Designing a minibinder against a DNA repair methyltransferase

The target is methylated-DNA--protein-cysteine methyltransferase from Methanomicrobiales, possibly a single domain of it. Its site comprises strands, neighbouring loops and part of a helix.

Target sequence: MNEGSCRFGLWHVHVYWSGTCIHACRFSRDPLPGRVPVELQRYCAGIREDLRFLSSVALDPGYPYSAIYRRVREIPYGGTETYGGIGRELDTSPRIIGLAMKRNPTPLVIPCHRVVSRKGIGGFTPDPEIKNALLMMERKNAMSISR

Starting binder, 94 residues: SALGRVLSGQPMSPELEEAIARYFEDRSGENLAEVVAAPDSAFSPEQFLRHLFPGLLVVSDLAESPRMSPEDREQARAVAEAIKRRIRELEAAQ

Folding the sequences together gives this model.
Amino acid sequence: MNEGSCRFGLWHVHVYWSGTCIHACRFSRDPLPGRVPVELQRYCAGIREDLRFLSSVALDPGYPYSAIYRRVREIPYGGTETYGGIGRELDTSPRIIGLAMKRNPTPLVIPCHRVVSRKGIGGFTPDPEIKNALLMMERKNAMSISR
Amino acid sequence: SALGRVLSGQPMSPELEEAIARYFEDRSGENLAEVVAAPDSAFSPEQFLRHLFPGLLVVSDLAESPRMSPEDREQARAVAEAIKRRIRELEAAQ
Repeated sequence: MNEGSCRFGLWHVHVYWSGTCIHACRFSRDPLPGRVPVELQRYCAGIREDLRFLSSVALDPGYPYSAIYRRVREIPYGGTETYGGIGRELDTSPRIIGLAMKRNPTPLVIPCHRVVSRKGIGGFTPDPEIKNALLMMERKNAMSISR
Repeated sequence: SALGRVLSGQPMSPELEEAIARYFEDRSGENLAEVVAAPDSAFSPEQFLRHLFPGLLVVSDLAESPRMSPEDREQARAVAEAIKRRIRELEAAQ
């Protein structure tokens, strides 16, 4: 098991990983010594990266909500979808989609920040401003490409 | 269970114990007391990853939570290190 961190603004993204598979990921105020996969480091530095070369333990068919996580992975960089929209597509409630996002062990690789409510961006652990910053960064970079 | 043995080896205030149990259920969807009570012989690799890593995430977040006392944050950091040691031990045994 490898561990390390990379900077995202005032935050440090802690990553626990082996090979190309992410086991856990969280946002912290403090650095964690060690390296992260280069794709995550580039993503956090603001370089457009779709993170498709990395996997997550949560994508395994035996993992709770794995079908939801696989669907959320399809949301493109710079895009968003609603809890209700994904719920309708997967024939489940927006509450179940919300629980899956809350329980995501590997944010970024499973881009739960791209799932939003109709009323606003929704929640994000540990701070909703991280989700806001991620969405703003991605939207800015996607607009440059979509031209 | 592996997570149960880690937690039983750690001195914790009632407030920290309750926070871990609540946030573990929120994060994993599983009841901590049932996970702790489970026999080690029932443990599988998938359950290993679904219990120890979620536990690590929970205690790591609590170690930085302004809702916890400084003493409880320090103890949460110690629990996080104990979980990481257990993860490495189990990986080495495979």

All structures and outcomes here come from computational prediction of the complex and its interface, not from measurement. Each variant is built on and compared with the reference, the best design so far. Replacements are always in the binder.

What follows from glutamate 25 to tyrosine, serine 60 to aspartate and glutamate 64 to aspartate?

Prediction: The variant ranks far lower, with no reliable docking. In the reference, Ser60 hydrogen-bonds to the backbone of target Arg26, while Glu64 forms a salt bridge with that arginine and hydrogen-bonds to target Ser28 and Arg29. Aspartate keeps Glu64's charge but may lack its reach.

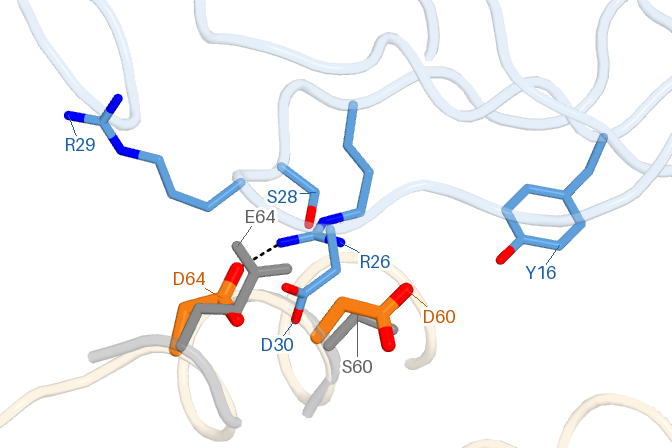
Asp60 and Asp64 near target Arg26, Ser28 and Arg29, with old side chains gray, new ones orange and target residues blue. Here and below, any dashes link polar atoms that lie close in one sampled model; the text goes by what most predictions agree on, which may be fewer bonds.

How do aspartate 26 to proline, aspartate 61 to asparagine and glutamate 91 to lysine fare?

Prediction: They are predicted to impair binding severely, leaving the placement uncertain. The old residues pair with target Lys102, Arg26 and the Met1 backbone, respectively. Removing their negative charges plausibly weakens widely separated anchors.

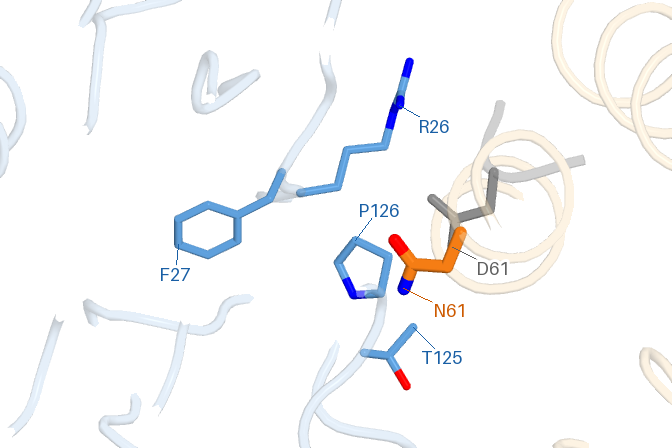
Aspartate 61 to asparagine, near target Arg26 and Phe27.

What about glutamate 18 to lysine, leucine 49 to phenylalanine and phenylalanine 53 to tyrosine?

Prediction: Predicted affinity rises, and this becomes the reference. Tyr53, on helix 4, preserves the aromatic packing against target Met1, Tyr16, His23 and Ala24. Position 18 stays off the interface, and position 49 loses contact with target Val57. Binder Lys84 gains packing against target Met1, while binder Asp26 loses its salt bridge. No single replacement can be credited.

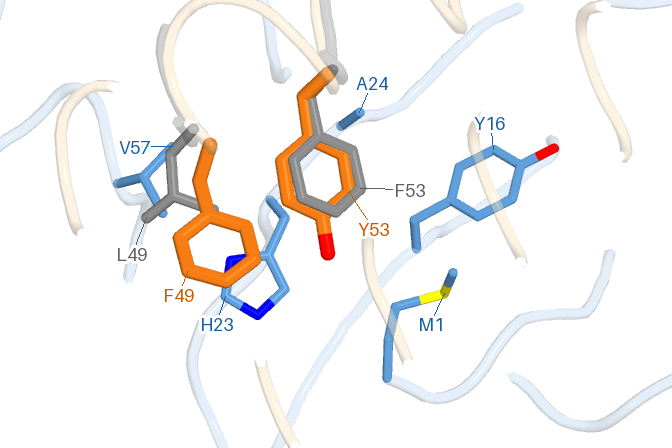
Tyr53 and Phe49 with target Met1, Tyr16, His23, Ala24 and Val57.

What is the effect of serine 60 to glutamine, aspartate 61 to glutamate and isoleucine 87 to valine?

Prediction: The combination is predicted to be strongly deleterious. Gln60 gains a hydrogen bond to target Tyr16 but gives up the one to the Arg26 backbone, and Glu61 loses the salt bridge to that arginine. Val87 still rests against target Met1. The longer side chains seem to fit poorly around the arginine.

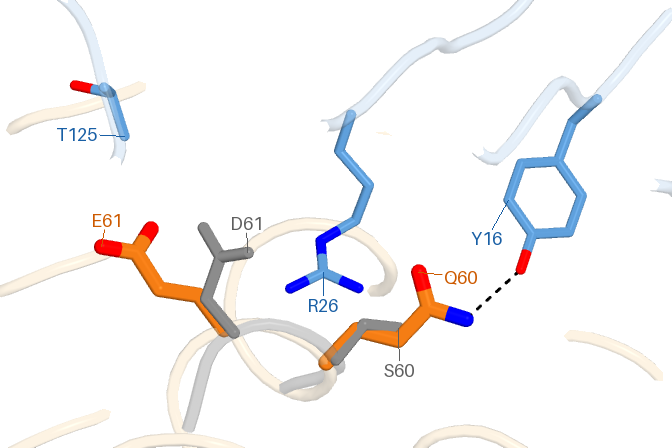
Gln60 and Glu61 beside target Tyr16 and Arg26.

What happens with tyrosine 53 to tryptophan, leucine 57 to glutamate and glutamate 64 to lysine?

Prediction: Predicted affinity falls steeply, and no dependable complex emerges. Tryptophan may crowd the aromatic site, glutamate puts charge where leucine packs against target Ala24, and lysine would be expected to repel target Arg26.

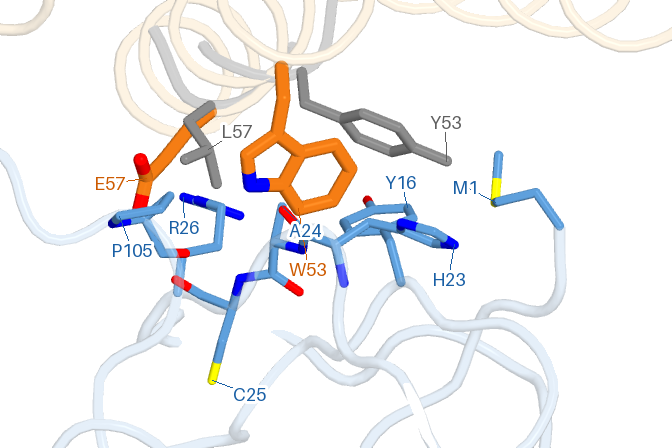
Trp53 and Glu57 overlaid on the reference pose, near target His23, Ala24 and Arg26.

How does the binder respond to glycine 9 to arginine, arginine 50 to histidine and serine 60 to proline?

Prediction: It ranks much lower and cannot be placed with confidence. Gly9 has no lasting target contact, but Arg50 lies against target Tyr63. Histidine is shorter, and proline lacks serine's hydroxyl and may distort helix 4.

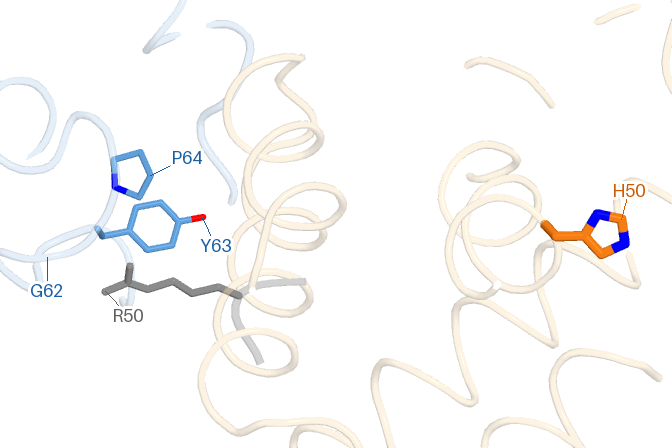
Arginine 50 to histidine, overlaid on the reference pose near target Tyr63 and Pro64.

What comes of glycine 29 to threonine, tyrosine 53 to histidine and leucine 56 to valine?

Prediction: Binding is predicted to be greatly impaired, with the docking unresolved. Gly29 only grazes target Arg103. The smaller, more polar histidine and the shorter valine probably cover less of the patch around target Tyr16, against which both old residues pack.

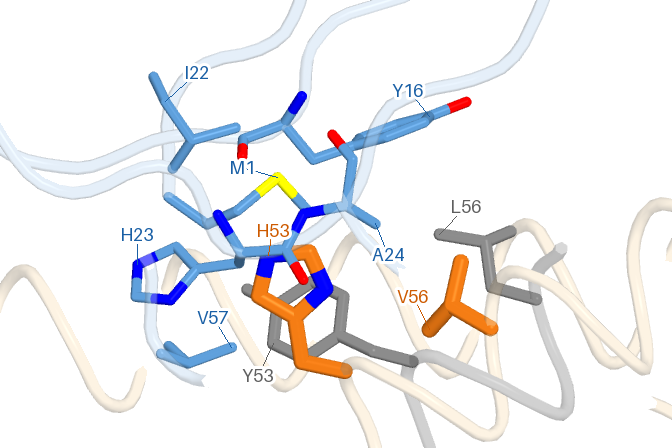
His53 and Val56 overlaid on the reference pose, near target Tyr16, His23 and Ala24.

Where do glycine 4 to alanine, leucine 57 to isoleucine and serine 60 to proline leave the design?

Prediction: It ranks far lower, and the binder shifts. Ala4 remains off the interface. Ile57 keeps target Ala24 but trades Arg26 for Pro105, and Pro60 touches target Arg26 without the hydrogen bond. Tyr53 meets target Val57 but leaves Met1 and Ala24, suggesting that local shape changes disturb packing along the helix.

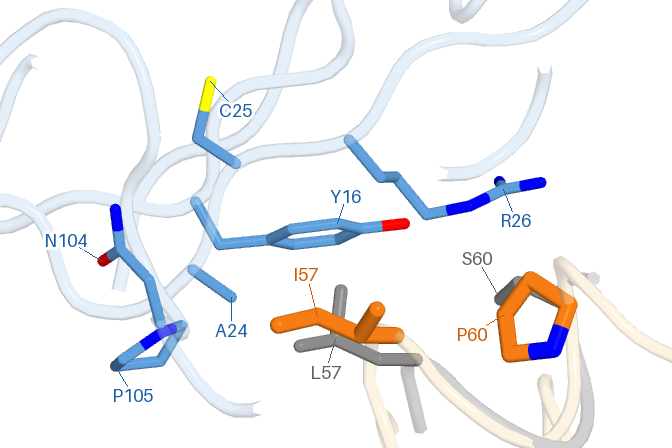
Ile57 and Pro60 near target Ala24, Arg26 and Pro105.

What about arginine 22 to glutamate, serine 60 to asparagine and arginine 88 to alanine?

Prediction: Predicted affinity drops sharply, without a trustworthy pose. Arg22 makes no persistent contact, whereas Arg88, on helix 5, forms a salt bridge with target Glu3 that alanine cannot. Asparagine, though polar, may be too bulky for Ser60's place.

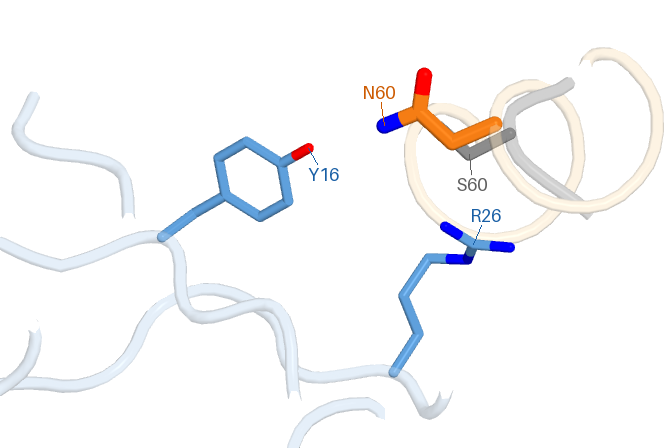
Serine 60 to asparagine, overlaid on the reference pose near target Tyr16 and Arg26.

How do proline 14 to serine, serine 60 to proline and arginine 88 to glutamate compare with the reference?

Prediction: They are predicted to be highly deleterious, and the binder's position is uncertain. Pro14 lies outside the interface. Glu88 would face target Glu3 with a like charge, although Pro60 may be damaging enough alone.

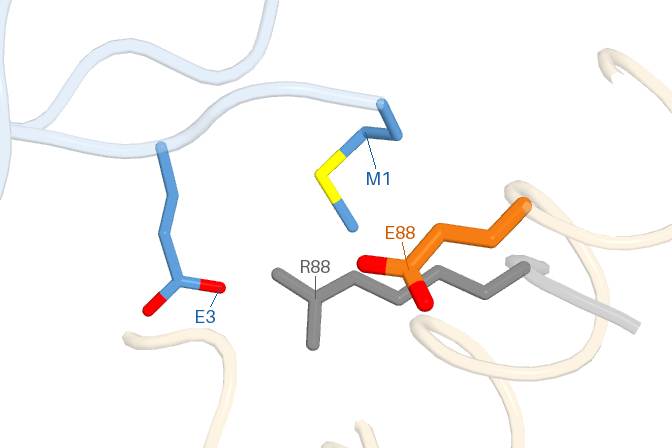
Arginine 88 to glutamate, overlaid on the reference pose near target Met1 and Glu3.

What results from proline 14 to serine, histidine 51 to asparagine and tyrosine 53 to phenylalanine?

Prediction: The variant ranks much lower and has no convincing placement. The contacts do not explain this: Pro14 and His51 have no regular target partner, and phenylalanine packs at position 53 in the starting design. The lost hydroxyl cannot be singled out.

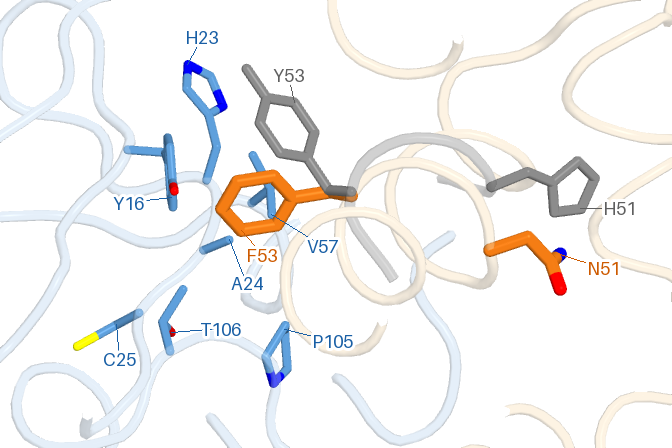
Phe53 and Asn51 overlaid on the reference pose, near target Tyr16, His23 and Ala24.

What do arginine 50 to histidine, leucine 57 to alanine and glutamate 91 to tryptophan do?

Prediction: They are predicted to impair binding heavily, and docking becomes unreliable. Alanine probably leaves a gap over target Ala24 and Arg26. Arg50's packing on target Tyr63 and Glu91's hydrogen bond to the target Met1 backbone are also at risk.

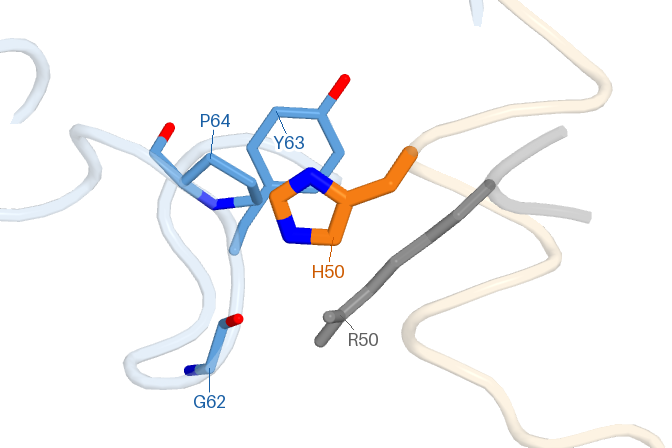
Arginine 50 to histidine, overlaid on the reference pose beside target Gly62, Tyr63 and Pro64.

What follows from arginine 27 to aspartate, glycine 29 to threonine and arginine 50 to isoleucine?

Prediction: Predicted affinity falls a long way, with no secure pose. Arg27 and Gly29 only brush target Arg103. Branched isoleucine may fail to reach target Tyr63 as arginine does, though replacing a loop glycine could also strain the binder.

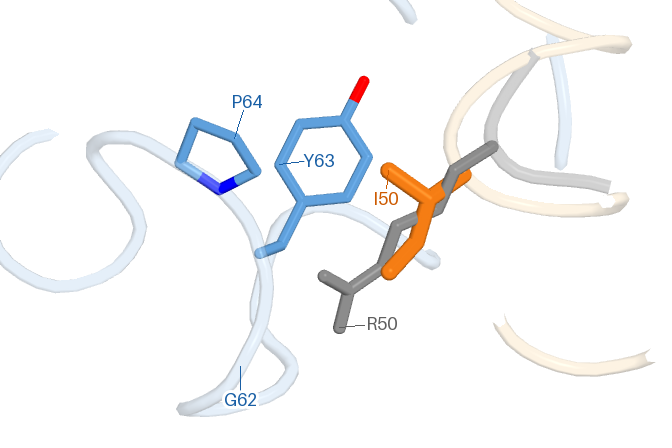
Arginine 50 to isoleucine, near target Tyr63 and Pro64.

How do aspartate 26 to glutamate, arginine 50 to valine and serine 60 to threonine fare?

Prediction: The design ranks far lower. Glu26 retains the backbone hydrogen bond to target Arg103, but Val50 loses target Tyr63, and Thr60 touches target Arg26 without hydrogen-bonding. Glu64 also loses its bond to the target Arg29 backbone. Even threonine's extra methyl group may be unwelcome.

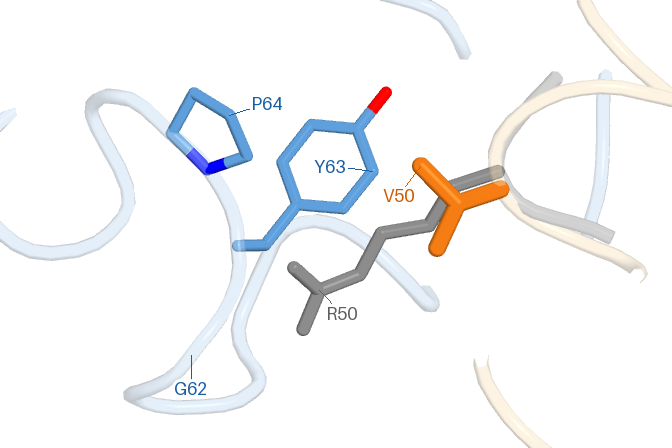
Arginine 50 to valine, near target Tyr63 and Pro64.

What is the effect of tyrosine 23 to serine, proline 54 to threonine and arginine 86 to glutamate?

Prediction: The set is predicted to be beneficial and becomes the reference. None of these positions holds a steady target contact before or after, so contacts do not explain the gain. Removing proline from helix 4 might steady it, but that replacement is not tested alone.

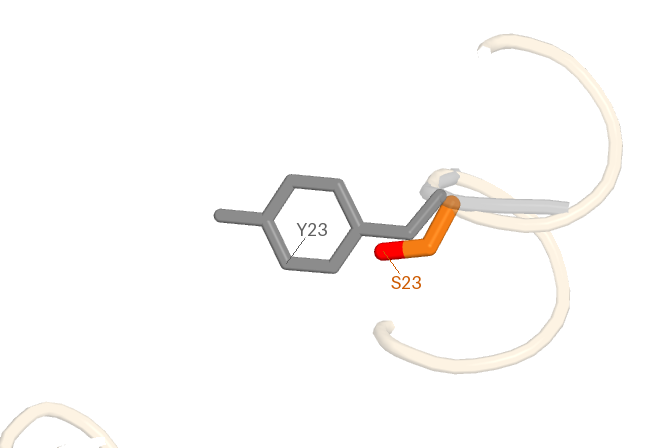
Tyrosine 23 to serine, with no target residue close enough to be drawn.

What happens with glutamate 25 to arginine, tyrosine 53 to histidine and leucine 56 to tyrosine?

Prediction: Predicted affinity falls markedly, and the arrangement of the complex is doubtful. Arg25 brings positive charge near target Arg103. Histidine may underfill Tyr53's site, while tyrosine may not match leucine's fit against target Tyr16.

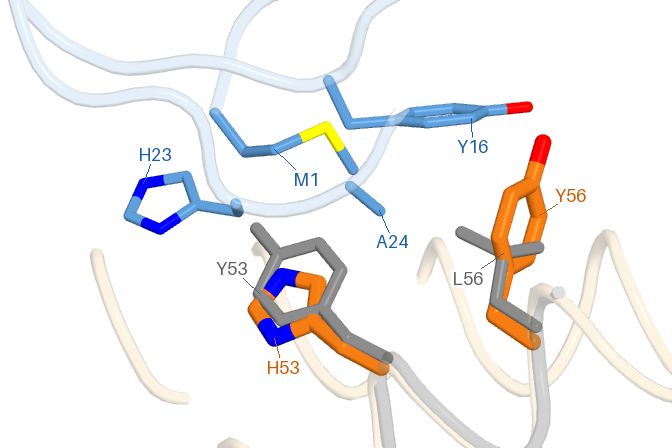
His53 and Tyr56 overlaid on the reference pose, near target Met1, Tyr16, His23 and Ala24.

The best design carries Lys18, Ser23, Phe49, Tyr53, Thr54 and Glu86. It ranks far higher than the start, with a confidently modelled interface.

Final sequence: SALGRVLSGQPMSPELEKAIARSFEDRSGENLAEVVAAPDSAFSPEQFFRHLYTGLLVVSDLAESPRMSPEDREQARAVAEAIKREIRELEAAQ

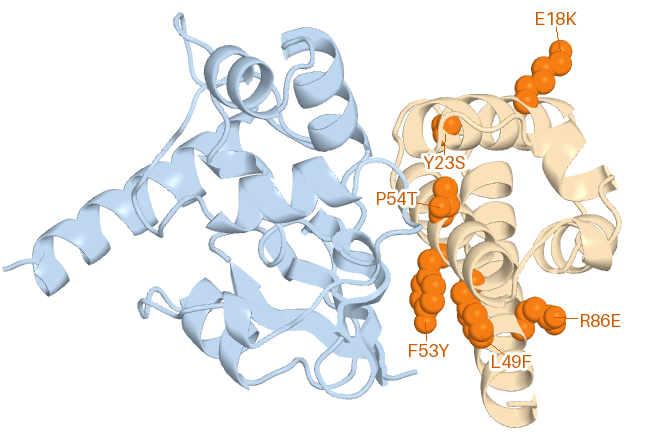
The final complex, target pale blue and binder pale orange, with side chains that differ from the start as orange spheres.

Because replacements come in groups, each position's preference is an inference. On helix 4, the predictions favor aromatic Tyr53 against target Met1, His23 and Ala24, nonpolar Leu56 against Tyr16, Leu57 against Ala24 and Pro105, and long Arg50 against Tyr63. Around target Arg26 they favor small, hydrogen-bonding Ser60 with acidic Asp61 and Glu64. On helix 5, basic Lys84 and Arg88 complement target Glu3, while Ile87 and Glu91 meet Met1. Binder Asp26 adds a backbone hydrogen bond to target Arg103.

The predictions argue against reversing these charges, shortening Arg50, reshaping the leucines, or putting histidine or tryptophan at position 53. Every variant that replaces Ser60 ranks far lower. They favor conserving this interface while exploring the positions around it.